The target in this study was BrxF, a P-loop-containing protein from a Comamonadaceae bacterium; the sequence shown may be only one domain of it. BrxF belongs to a BREX system, a type of bacterial defense against phages.

Target sequence: MTFNVWPATVAEESVLGDFLKLIADAGSVRGRSVLLVGQSSWTRTTLLTRASGRLGLSVLPLGVEFSRRAALLTRRQRPLQAATLLQGIVDEAFSGSSIAVIDRLEVLFDRSLRLDALDAIKRLAHGRTVVAAWPGQYGNGRLRYAPAGHPEHCDHAAAGCLIHHLS

The starting binder was a small protein of 86 residues.

Starting design: MSDEEREEMKRKLLEDLEEIQKDALKVAIKRMQNVLERDATGESDDDDDDDDDDEGKTVEEKLKDVLDNYLDNTAVIQRFFPKMLQ

The predicted pose of the binder on its target:
Amino acid sequence: MTFNVWPATVAEESVLGDFLKLIADAGSVRGRSVLLVGQSSWTRTTLLTRASGRLGLSVLPLGVEFSRRAALLTRRQRPLQAATLLQGIVDEAFSGSSIAVIDRLEVLFDRSLRLDALDAIKRLAHGRTVVAAWPGQYGNGRLRYAPAGHPEHCDHAAAGCLIHHLS
Amino acid sequence: MSDEEREEMKRKLLEDLEEIQKDALKVAIKRMQNVLERDATGESDDDDDDDDDDEGKTVEEKLKDVLDNYLDNTAVIQRFFPKMLQ
């Protein structure tokens, strides 16, 4: 899925440059994830699209493509096959690439999948750098999603990830 | 991001949602057809087996399982797509 975006402003070019530098830094460390966090999903998708363009890649809307496959599974199969489906989709989309760029990850937090979403993202980074939009929040070294008490709530140490926080 | 860019992204995401739901419905219809075809070929479903095994289920129970699975898949998708629009 590809979206058209307007040319970047001067300020947006500076943010893009910082983001591209972080991605390059992650490539020097095997199995690292770069997480883009903050602002709206639209702002994150725009930045991912611009960065992917500079890298010669496309953004994978992983949650959409996963939903396409998972909608064909039985209720029992869905949590059993979720991680394998994610890996297969990413491997196919980024075959031969040292970098994968993924977006639309909200579905990974659905309790019916029985996934640890951050762990799932990190596992996708085995063998390549993963650049992903985190749809939650970041602060004090922690990645969070959903309010406390919500069934989808999670709170993780961001250790092992490089964070690009859009304030 | 302009309102036009945002509306275009929303439109493309909604198109994907419609396609996913259509494909899921097609699969559910095919599964129900398969249940009915097996019943028409004389496969018995009157056995006294336990209800935690697909063997021994009535045709009605098998059709209900297909429908329930479809509705469950649809609910996951319907929780997911609005979140992407935030």

Every structure described here, and every verdict on binding, came from computation and not from laboratory measurement. Whether any of these designs really binds is unknown.

The starting design had two long helices joined by an acidic loop rich in aspartate, and both helices lay against the target. On the first helix, Glu5 hydrogen-bonded to the target's Trp6, while Arg6, Met9 and Leu13 packed against the target's Trp42. Further along, Asp16 and Glu19 formed salt bridges with the target's Arg68, and Val27 sat on its Leu72. On the second helix, Asn69, Asp72 and Asn73 met the target stretch from Ala71 to Arg78, Arg79 paired with Asp110, and Lys83 paired with Glu152. Phe80 packed among the target's Gly63, Ser67, Glu106 and Val107, and Leu85 covered Trp42 from the helix's far end. The target therefore offered a greasy patch around Trp42 and Val64, flanked by many arginines and a few acids.

The first round made the substitution aspartate 68 to asparagine, on the second helix. Predicted binding was unchanged, and the starting design remained the current lead. Asp68 had only grazed the target's Arg75, and Asn68 made no lasting contact. With so little interaction at stake, removing the charge probably cost little.

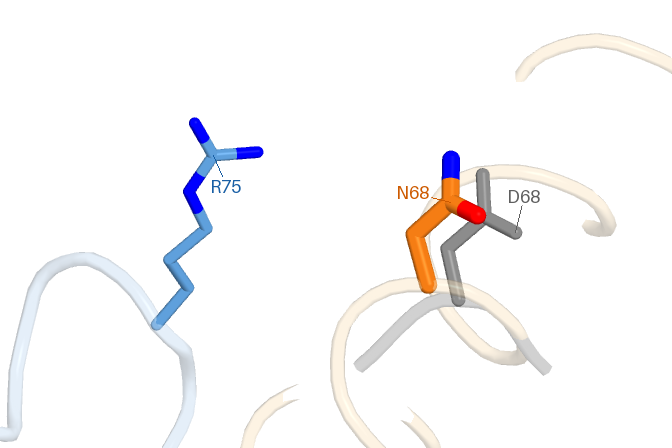
Aspartate 68 to asparagine, with the old side chain in gray, the new one in orange and the target's Arg75 in blue. Only one of the repeated predictions is pictured each time, with dashes for its possible hydrogen bonds; the text goes by what most predictions agree on, which may be fewer bonds.

Next came aspartate 72 to glutamate, one helical turn further on. The result was level with the current lead, which stayed in place. Asp72 formed a salt bridge with the target's Arg75; Glu72 kept that pairing and also packed against the arginine. The negative charge was preserved, which plausibly explains the even result.

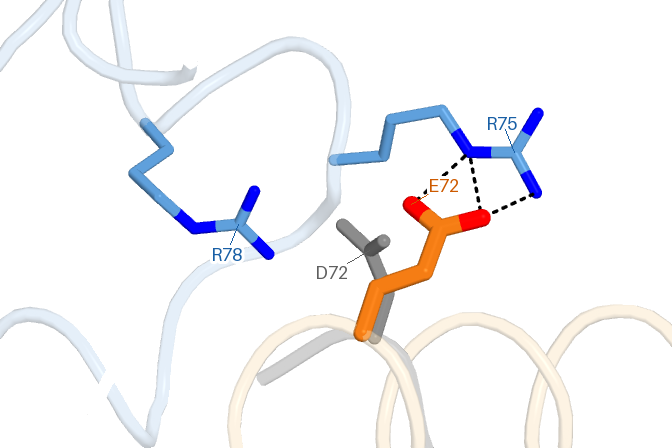
Aspartate 72 to glutamate, with the target's Arg75 and Arg78.

The third round replaced phenylalanine 81 with glutamate. This brought a predicted loss, so the lead did not change. Phe81 had lightly touched the target's Val64, and Glu81 made no steady contact. Asp16 also lost its salt bridge with Arg68 in the model. A charged side chain beside a nonpolar valine is a likely part of the problem.

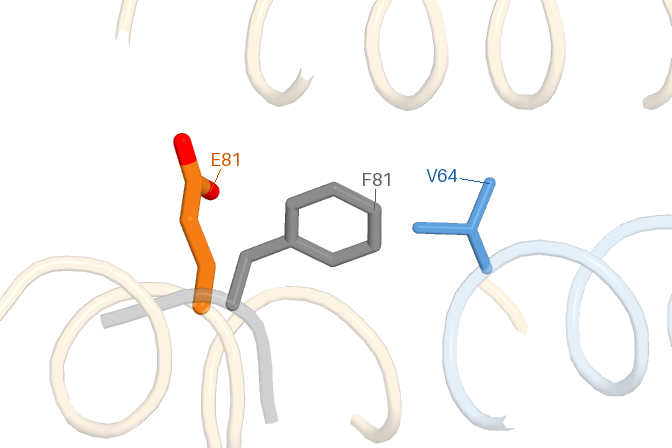
Phenylalanine 81 to glutamate, with the target's Val64.

On the first helix, glutamate 19 was then changed to lysine. Predicted binding was reduced, and the lead was kept. Glu19 had formed a salt bridge with the target's Arg68; Lys19 made no steady contact. Placing a positive charge near an arginine probably replaced attraction with repulsion.

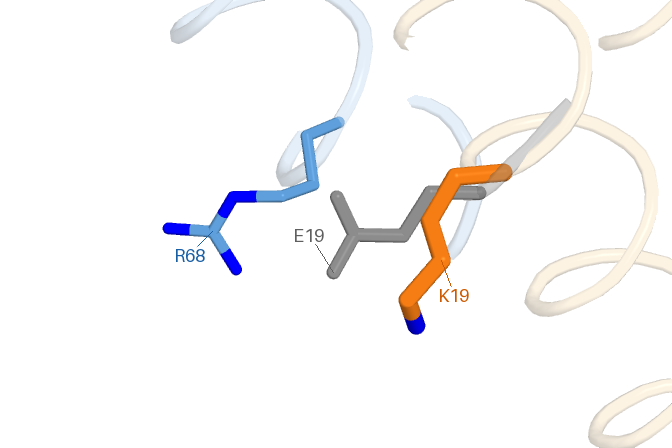
Glutamate 19 to lysine, with the target's Arg68.

Aspartate 23 to glutamine, one turn along the same helix, was the next substitution. It left predicted binding unchanged, and the lead stood. Asp23 had made only slight contact with the target's Leu72, and Gln23 made none that lasted, so there was little to lose.

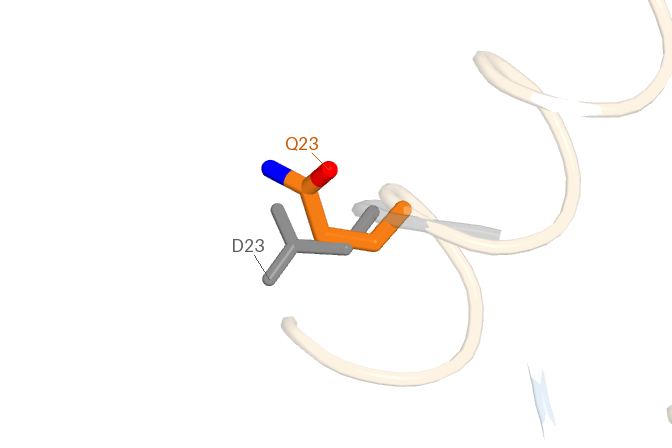
Aspartate 23 to glutamine, with no target residue close enough to be drawn.

Attention moved to the end of the second helix, where leucine 85 became glutamine. The change gave a predicted loss and was not carried forward. Leu85 had packed against the target's Trp42, whereas Gln85 merely brushed Ser41. Swapping a greasy side chain for a polar one probably sacrificed nonpolar contact with the tryptophan.

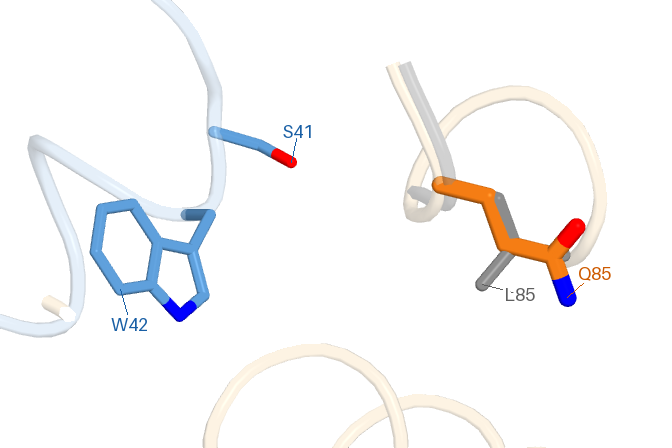
Leucine 85 to glutamine, with the target's Ser41 and Trp42.

The same position was revisited with leucine 85 to arginine. Again predicted binding was reduced, and Leu85 stayed in the lead. Arg85 retained only a faint touch on Trp42, and the backbone hydrogen bond from Met84 to the target's Ser41 disappeared. Like glutamine, arginine is polar, and neither replaced leucine's packing on the tryptophan.

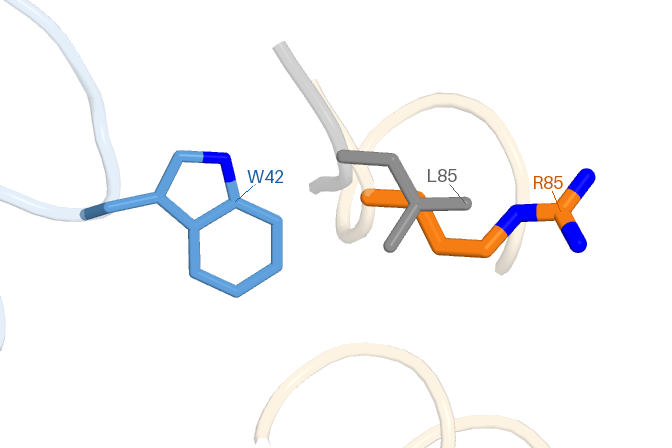
Leucine 85 to arginine, with the target's Trp42.

In the eighth round, aspartate 72 became asparagine. Predicted binding held level, leaving the lead as it was. The salt bridge with the target's Arg75 was gone, but Asn72 still packed on that residue and hydrogen-bonded to Arg78. Several neighboring contacts shifted too. The new polar contact may have offset the lost charge pairing.

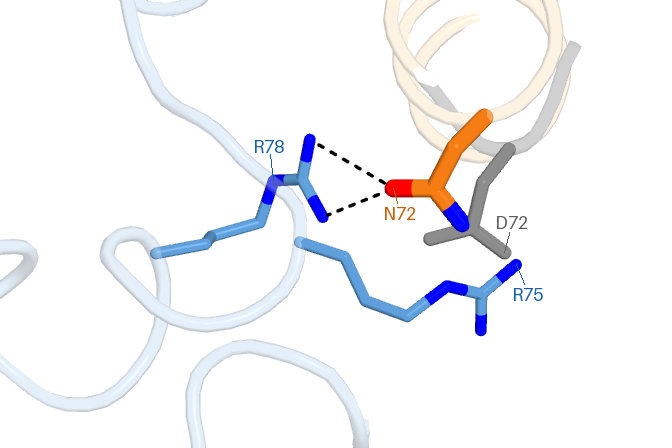
Aspartate 72 to asparagine, with the target's Arg75 and Arg78.

Arginine 6 to phenylalanine followed, near the start of the first helix. It was a predicted loss, and Arg6 was retained. Both side chains packed on the target's Trp42, so the direct contact does not explain the drop. Lys12 did lose its packing on the target's Phe3, but whether that mattered is unclear.

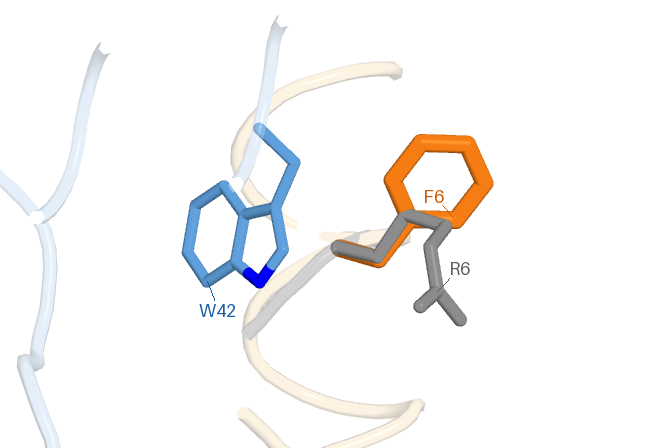
Arginine 6 to phenylalanine, with the target's Trp42.

At the very first residue, methionine 1 was changed to serine. The outcome matched the current lead, which remained unchanged. Met1 had packed on the target's Trp42, and Ser1 had no steady contact. Glu5 also lost its hydrogen bond to the backbone of Trp6, while Met84 gained packing on Glu106. That gain may have balanced the losses.

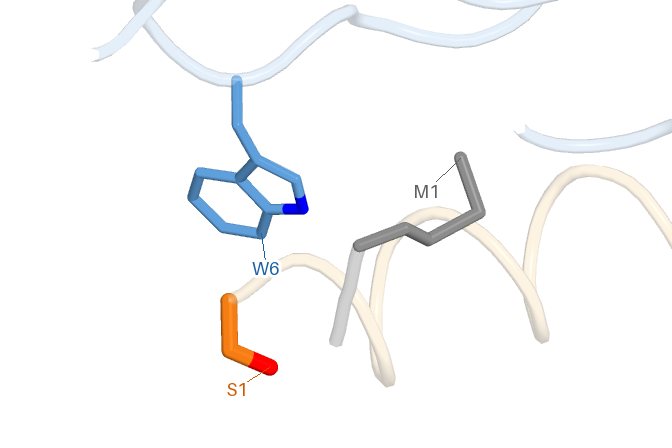
Methionine 1 to serine, with the old binder laid onto the new pose and the target's Trp6 drawn.

Methionine 1 to asparagine was tried next, with predicted binding once more unchanged and the lead intact. Asn1 likewise left Trp42, and Met9 and Lys12 both lost packing on the target's Phe3. Met84 again picked up Glu106. Across both substitutions, the methionine's contact appeared dispensable.

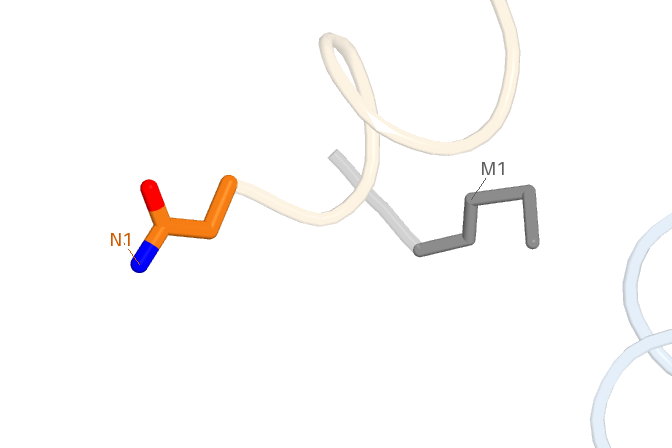
Methionine 1 to asparagine, with the old binder laid onto the new pose and no target residue close enough to be drawn.

The next round took phenylalanine 80, in the middle of the second helix's contact surface, to valine. This was a predicted gain, and the Val80 design became the current lead. Phe80 had packed on the target's Gly63, Ser67, Glu106 and Val107. Val80 kept the last two and added Asp110, while Met84 now reached Gly63 and Glu106. The smaller side chain may have made room for the methionine.

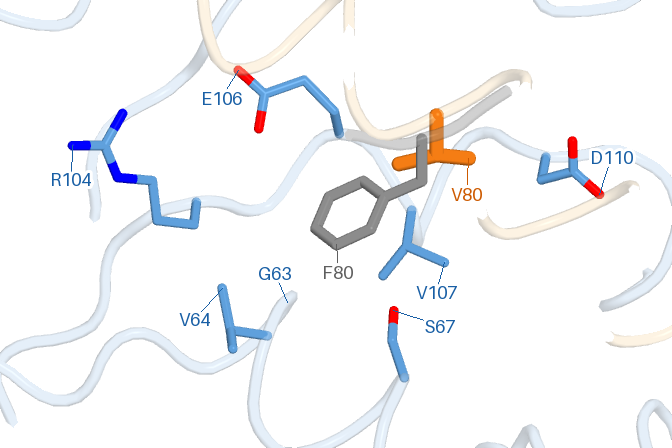
Phenylalanine 80 to valine, with the target's Gly63, Val64, Ser67, Arg104, Glu106, Val107 and Asp110.

With Val80 in place, glutamine 86 at the binder's last position was changed to asparagine. Predicted binding was unchanged, and Gln86 stayed. Gln86 had only skimmed the target's Ser40, Ser41 and Trp42; Asn86 showed a hydrogen bond between its backbone and that of Ser41. Such a bond does not depend directly on the side chain, which fits the flat result.

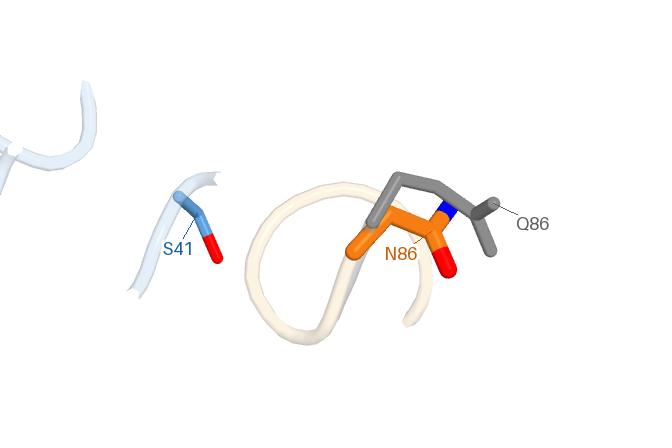
Glutamine 86 to asparagine, with the target's Ser41.

Glutamine 86 to serine gave the same verdict: no predicted change, and no new lead. Ser86 formed the same backbone-to-backbone hydrogen bond with Ser41, so this end position seemed tolerant of small polar side chains.

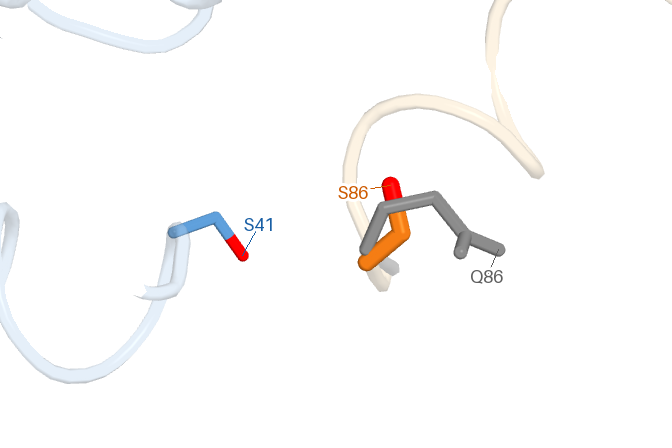
Glutamine 86 to serine, with the target's Ser41.

Position 23 came up again, this time as aspartate to glutamate. It too was predicted to bind about as well as the lead, which was kept. Glu23, like Asp23, only grazed the target's Leu72. A nonpolar neighbor gives an acid little to pair with, whatever its length.

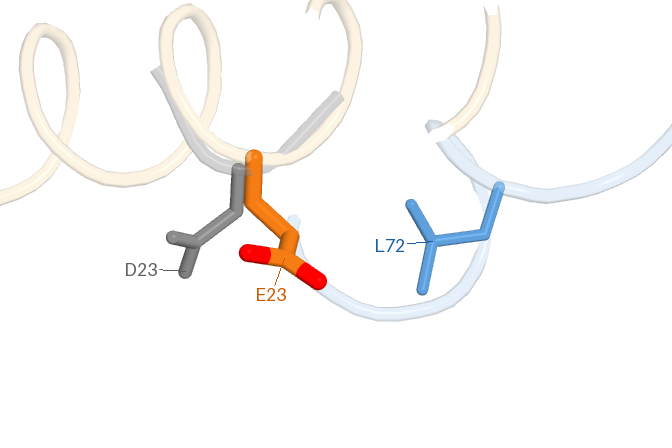
Aspartate 23 to glutamate, with the target's Leu72.

Arginine 6 was then replaced with serine. Predicted binding was unchanged, so the lead kept its arginine. Ser6 still packed on the target's Trp42, although Lys10 lost its own packing there. Since serine was tolerated, the earlier loss with phenylalanine probably did not come simply from removing arginine's charge.

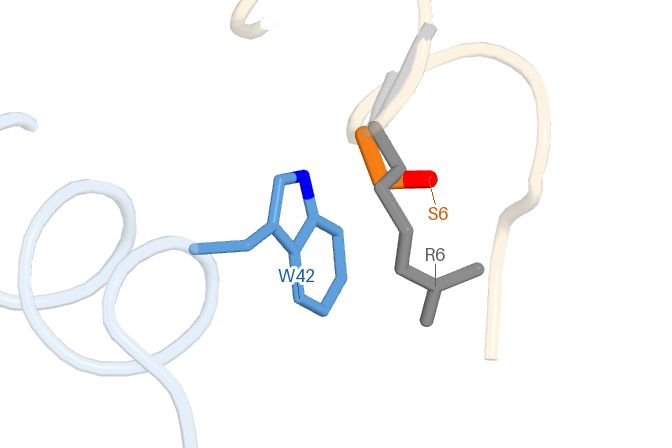
Arginine 6 to serine, with the target's Trp42.

Glutamate 5 to aspartate shortened an acidic side chain by one carbon. The prediction was again a tie, and Glu5 was retained. Glu5 had packed on and hydrogen-bonded to the target's Trp6; Asp5 made no steady contact, presumably because it was too short. Ile77 gained packing on Ala71, but the contacts do not clearly show why the loss cost nothing.

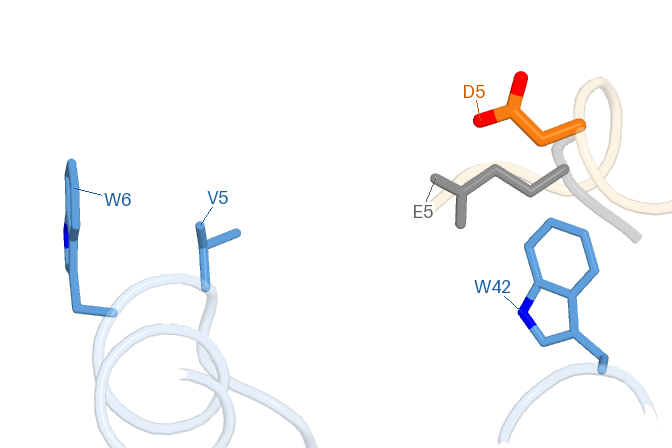
Glutamate 5 to aspartate, with the target's Val5, Trp6 and Trp42.

The next substitution, asparagine 69 to aspartate, lay at the target's arginine-rich edge. Predicted binding was improved, and this design, carrying both Val80 and Asp69, took over as the current lead. Asn69 had packed on the target's Thr74 and hydrogen-bonded to the backbone of Arg75. Asp69 kept both contacts and added a salt bridge with Arg75, while Asp72 lost its own. The added negative charge beside an arginine is the likely benefit.

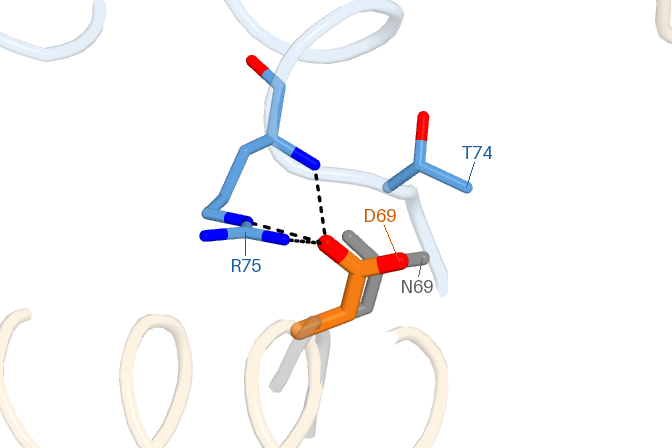
Asparagine 69 to aspartate, with the target's Thr74 and Arg75.

That design was the best overall, and it was predicted to bind better than the starting one.

Final design: MSDEEREEMKRKLLEDLEEIQKDALKVAIKRMQNVLERDATGESDDDDDDDDDDEGKTVEEKLKDVLDDYLDNTAVIQRVFPKMLQ

In its model, Asp69 paired with the target's Arg75 and Asp72 with Arg78, while Val80 and Met84 shared the surface around Glu106.

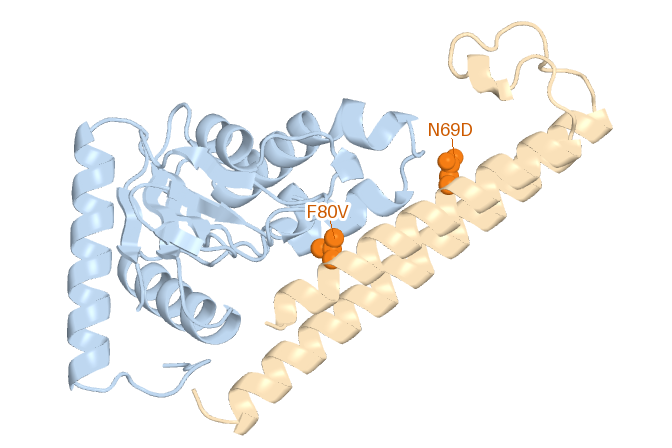
The whole final complex, with the target in pale blue, the binder in pale orange and the side chains that differ from the start as orange spheres.

Taken together, the predictions favored a binder that matched a greasy center and a charged rim. Position 85 called for a nonpolar side chain against the target's Trp42, since glutamine and arginine both fell short. Position 81, near Val64, was no place for glutamate. At position 80, compact valine was preferred to phenylalanine, though no other size was tested.

Around the rim, the target's arginines favored acids. Glutamate at 19 suited Arg68, and lysine there was unfavorable; aspartate at 69 suited Arg75 better than asparagine did. Position 72 was more forgiving: aspartate, glutamate and asparagine were predicted to be equivalent, although only before Asp69 was present. Position 6 accepted arginine or serine but not phenylalanine, for reasons the contacts left open.

Elsewhere, the substitutions tried at positions 1, 5, 23, 68 and 86 made no predicted difference, even where a visible contact vanished. A contact in a model is therefore a clue to what matters, not proof of it. For this target, the predictions favored keeping the nonpolar packing near Trp42 and Val64, placing acids opposite the arginines, and avoiding positive charge beside Arg68.